Nanobody substitutions against a CRM domain-containing protein

The binder covers a mostly helical surface on a CRM domain-containing protein from Nitrosomonadales. One helix presents a mix of hydrophobic, polar and acidic side chains, flanked by the end of a second helix and nearby loops.

Target sequence: MNSKAIAYLRSLAHTLNPVVRIGNKGLSASVITEIDLNLNAHELIKIKIQNNDRSVRESMLIEICGALQATAVHHIGLQIIVYRQASEPKIVIPK

Starting nanobody (113 residues): QVQLQESGGGLVQPGGSLRLSCAASGTTLRNKVLGWYRQAPGKERELVASILRNGRLLYAESVEGRFTISRDNVKNTLYLQMNSLKPEDTAMYYCRDLTGDSWGQGTQVTVSS

Predicted starting complex, target first:
């Protein structure tokens, strides 16, 4: 995905509320399953990671995207944004 | 009108096996995100195993290698094969259609020595 597409998705994500929260138990099968469900429903989602170590949060973002074949859109503060196009696309990314 | 009905629970000795079934009516289980959950007395309900939309299988760490989730689209039934059962596996087990946001009524599994 090119940088113009990423910038567009970041602009859309600004107004989103987190739909998934990752707590002290970290990235589990339950969390991954919930993220998959929300990507199917919304395509672009915000996830709050309750961990103050940025390198840990970045590692989780990479792992989520690898496990779910999703695109990393943003990592700001305690929030990460991921995108995956649904089988019936809802978000139109300008060229 | 969507109904999920669990069966196959019971009393079993440690090391034993059980197979749970979850028969669905009023909906198809095909292409759904599905899961088995469990809740022991005084504890939070927790995911045991799931099938993602693309068919990928996930397991809680505590059951990986012992439990197997599967789906039979012809019978419209979700299964949980539970092997090498431990007292810690004692709980009420629930199936869930996460896509349709439906729960079964639960089936009790008791593992006692």

Numbering is sequential along each chain, not by an antibody scheme. All structures and binding outcomes here are computational predictions, and none has been measured.

Initially, the binder's CDR2 loop runs along target A29, I32, T33, D36 and N40 and reaches the backbone of A67. Binder V33 in CDR1 and L98 in CDR3 rest on target L37, while framework L47 covers target A29 and S30. Each trial is compared with the baseline, the best design so far.

In the first trial, L58I+Y59W underperforms the starting design by a wide margin in silico. In CDR2, L58 lies against target A29 and I32, and Y59 only grazes A29. The variant has no reliable pose, and the two substitutions cannot be judged separately.

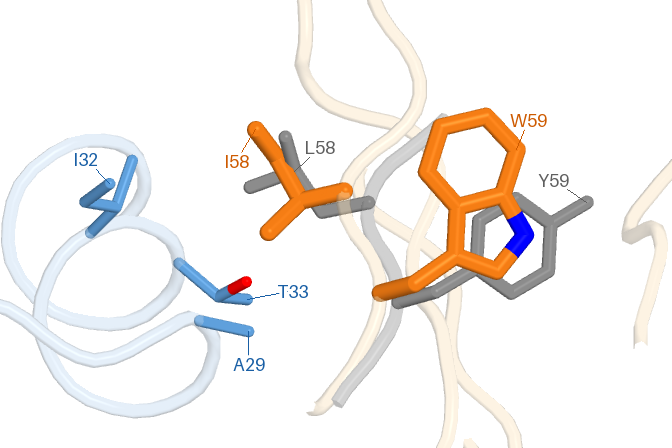
L58I+Y59W near target A29, I32 and T33, with old side chains in gray, new ones in orange and target residues in blue. The close-ups each come from a single predicted structure, whose polar contacts are dashed; the text counts only contacts that most of the models share.

G100R is predicted to weaken binding greatly. This CDR3 glycine has no consistent target contact, yet arginine leaves the complex without a dependable model. The loop may need glycine's flexibility, but the contacts offer no explanation.

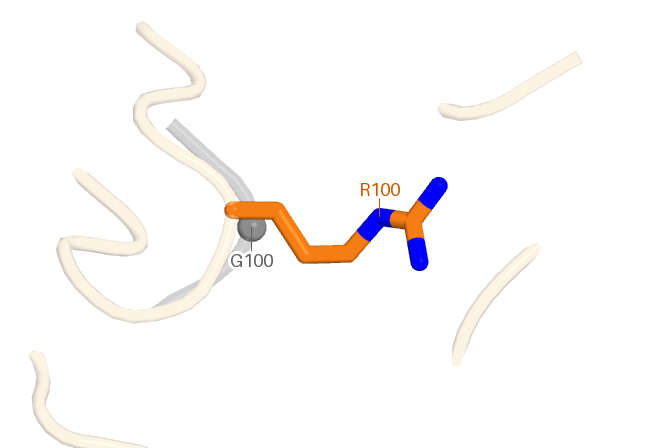
G100R laid onto the baseline pose, with no target residue close enough to draw.

V33T+L58F underperforms in silico. Binder T33 trades valine's hydrophobic contact with target L37 for a hydrogen bond to D36, while F58 still meets A29 and I32. Binder L52 also loses target T33, and R53 loses D36 and N40, losses that may outweigh the new bond.

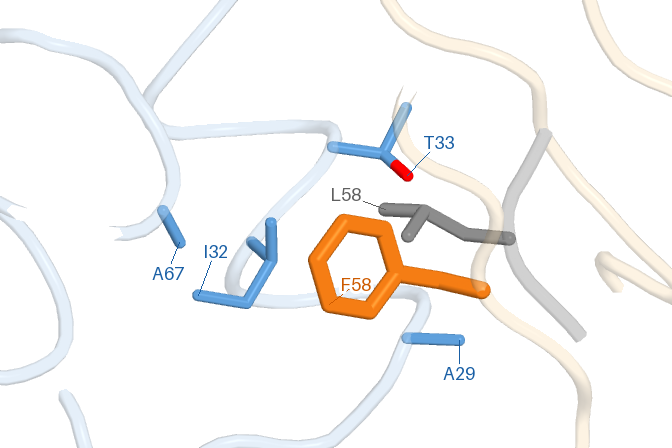
L58F with target A29, I32, T33 and A67.

With S50T+Y59F, predicted binding weakens sharply. In CDR2, S50 sits against target T33 and hydrogen-bonds to it, whereas Y59 is peripheral. Threonine's extra methyl could crowd that contact, but the variant has no trustworthy pose and neither substitution is isolated.

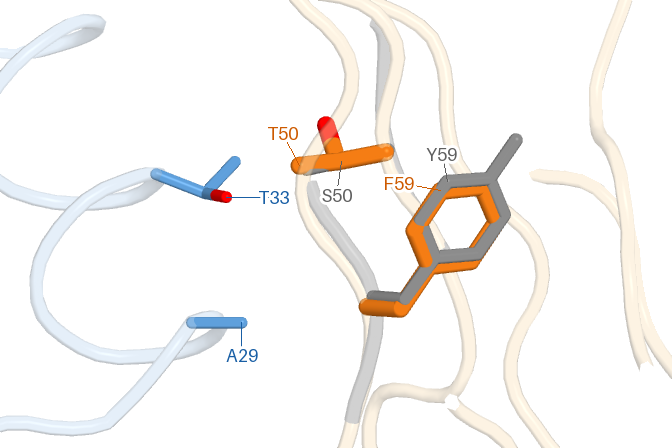
S50T+Y59F laid onto the baseline pose, near target A29 and T33.

L58Y falls far below the baseline in silico. Leucine's contacts with target A29 and I32 give way to an uncertain pose, suggesting that a bulky ring with a hydroxyl fits this small hydrophobic patch poorly.

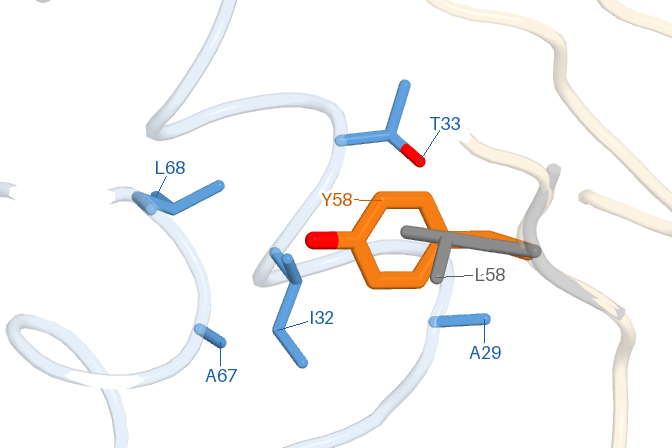
L58Y laid onto the baseline pose, with target A29, I32, T33, A67 and L68.

L58A is predicted to weaken binding. Alanine keeps target A29 but no longer reaches I32, which binder L52 now touches. A lone methyl may supply too little hydrophobic surface here.

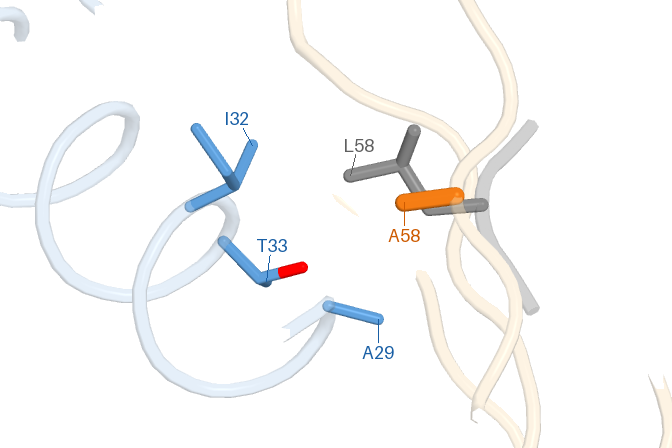
L58A with target A29, I32 and T33.

For S50H+R53T, the prediction is much weaker binding. The pair replaces the serine bonded to target T33 and the CDR2 arginine that rests on target N40 and makes a backbone hydrogen bond with D36. Histidine may be too large, though without a credible pose the cause stays open.

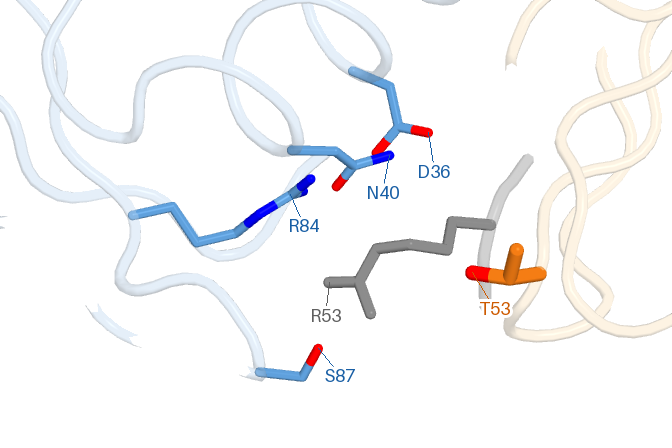
R53T laid onto the baseline pose, with target D36, N40, R84 and S87.

L52I underperforms in silico. This CDR2 leucine spans target T33 and D36, but isoleucine retains only D36. Branching closer to the backbone probably makes it a poorer match for the helix surface.

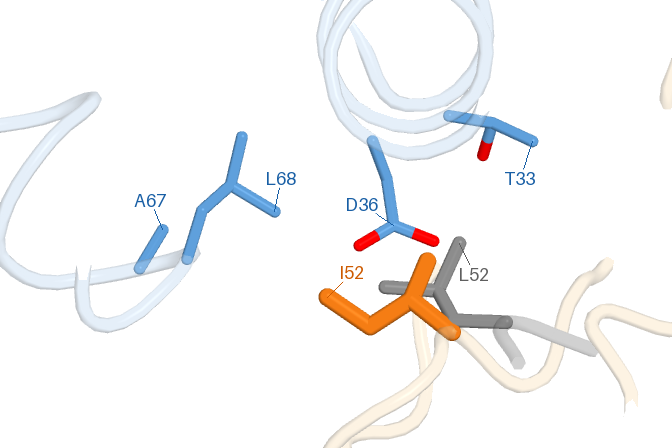
L52I with target T33, D36, A67 and L68.

R53S+T99E is predicted to strengthen binding greatly and becomes the baseline. S53 keeps the backbone hydrogen bond with target D36 and exchanges arginine's N40 contact for further hydrogen bonds to D36 and R84. In CDR3, where T99 only brushed target L37, E99 lies against it and hydrogen-bonds to N40. Binder N54 also gains a bond to the target A67 backbone. This richer polar network plausibly explains the gain, although the trial does not divide the credit.

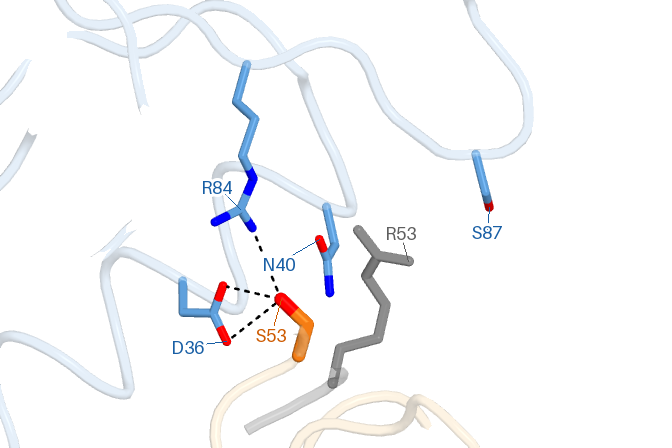
R53S with target D36, N40, R84 and S87.

L58F+Y59F underperforms the new baseline heavily in silico. F58 touches target A29 and I32 as leucine does, and F59 stays at the fringe of A29. These unchanged contacts do not account for the drop.

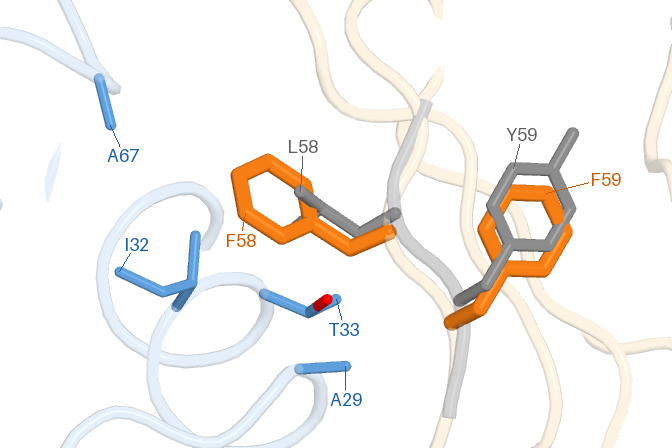
L58F+Y59F with target A29, I32, T33 and A67.

N31G+L58V outperforms the baseline in silico and is carried forward. Position 31 in CDR1 has no stable target contact before or after, and V58 keeps target A29 while giving up I32. Binder V33 gains contact with target L37, but S50 loses its packing on target T33 and E99 its packing on L37. The contacts do not clearly explain the improvement, and either substitution could be responsible.

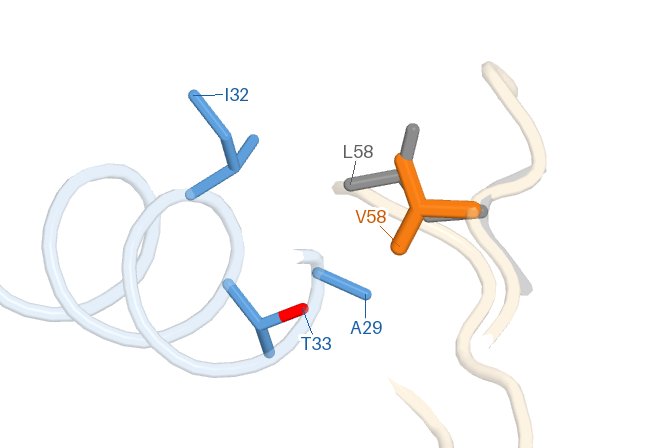
L58V with target A29, I32 and T33.

The reversion S53R is predicted to weaken binding. Arginine retains the backbone bond with target D36 and returns to N40, but serine's additional bonds to D36 and R84 disappear. This isolates a benefit of serine, whose small hydroxyl probably suits the site better than a long positive side chain near target R84.

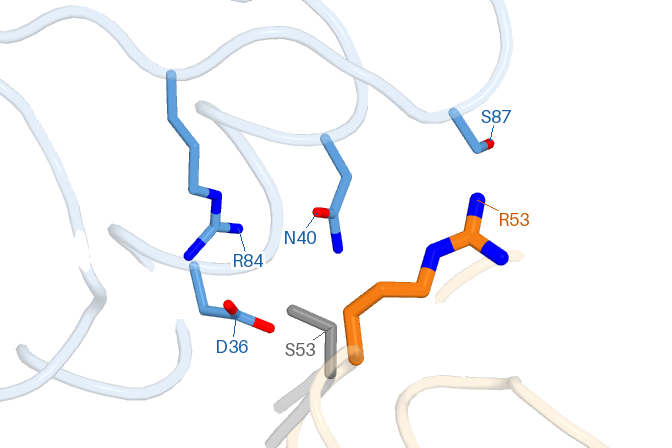
S53R with target D36, N40, R84 and S87.

V33I strengthens predicted binding and joins the baseline. Valine reaches only target L37, whereas isoleucine also covers D36. Binder S50 regains its packing on target T33, as does E99 on L37, so one extra carbon appears to improve the fit along the helix.

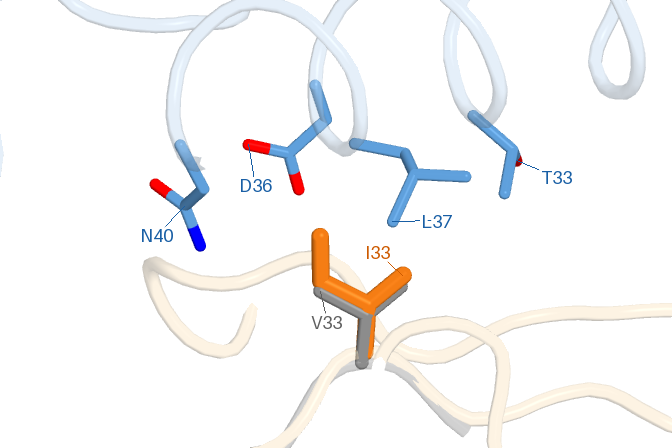
V33I with target T33, D36, L37 and N40.

S53P underperforms severely in silico. Proline has neither a hydroxyl nor a backbone NH, and it constrains the loop. It probably cannot sustain serine's bonds to target D36 and R84, though no reliable pose is available to confirm this.

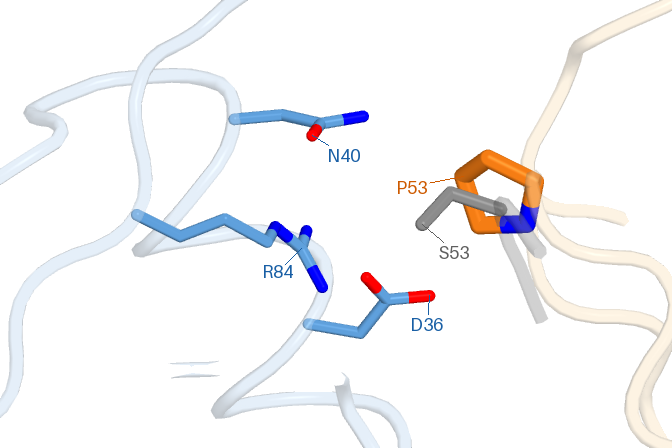
S53P laid onto the baseline pose, with target D36, N40 and R84.

V58K leaves predicted binding essentially unchanged and is not adopted. Lysine touches target A29 as valine does, perhaps through its aliphatic stem. Binder R56 gains hydrogen bonds to the backbone of target G66 and A67, with no net benefit.

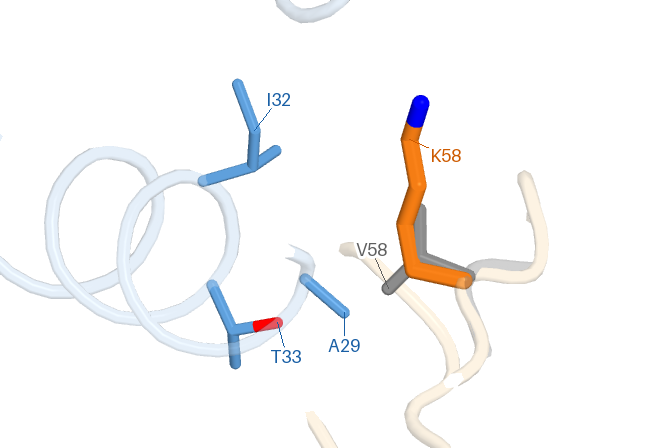
V58K with target A29, I32 and T33.

L52I+Y59R is predicted to weaken binding. L52 now spans target I32, T33 and D36, and isoleucine loses I32, while R59 skims A29 as tyrosine does. The result agrees with L52I alone, although arginine may contribute.

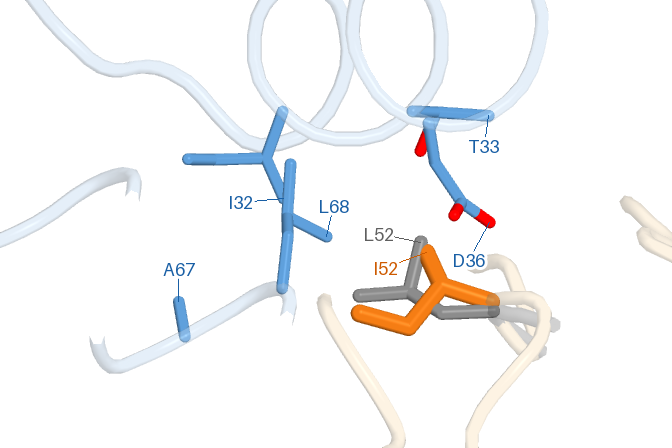
L52I with target I32, T33, D36, A67 and L68.

I33R greatly underperforms in silico. Arginine keeps target L37 but loses isoleucine's contact with D36, despite their opposite charges, and binder E99 loses its bond to target N40. The long charged side chain seems to disturb a site better filled by a compact hydrophobic one.

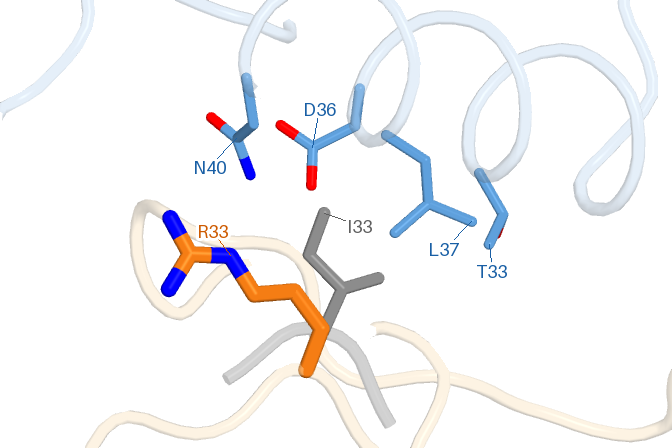
I33R with target T33, D36, L37 and N40.

The best design carries N31G+V33I+R53S+L58V+T99E. It far outperforms the starting nanobody in silico, and its interface is modelled with confidence.

Final sequence: QVQLQESGGGLVQPGGSLRLSCAASGTTLRGKILGWYRQAPGKERELVASILSNGRLVYAESVEGRFTISRDNVKNTLYLQMNSLKPEDTAMYYCRDLEGDSWGQGTQVTVSS

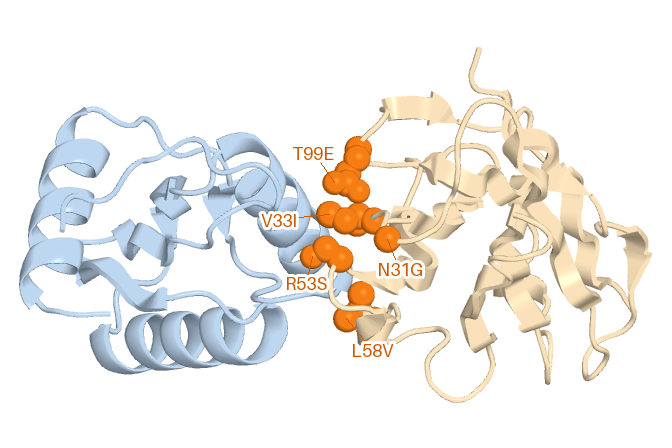
The final complex, with the target in pale blue, the binder in pale orange and side chains that differ from the start as orange spheres.

The predictions favor a binder that combines compact hydrophobic side chains along the target helix with hydrogen bonds around D36. Isoleucine at binder position 33 covers target D36 and L37, and leucine at 52 spans target I32, T33 and D36 better than isoleucine does. Serine at 53 bonds to target D36 and R84. Glutamate at 99 reaches target L37 and N40, although it is never tested alone. Binder S50 holds target T33, N54 and R56 meet A67, and L47 and L98 supply further hydrophobic contact. Position 58, over target A29, accepts valine or lysine about equally.

The predictions disfavor arginine at binder positions 33, 53 and 100, proline at 53, and alanine or tyrosine at 58. Every variant with phenylalanine at 58 or a substitution at 50 or 59 also underperforms in silico, but always with a second change present, so those cautions are less certain.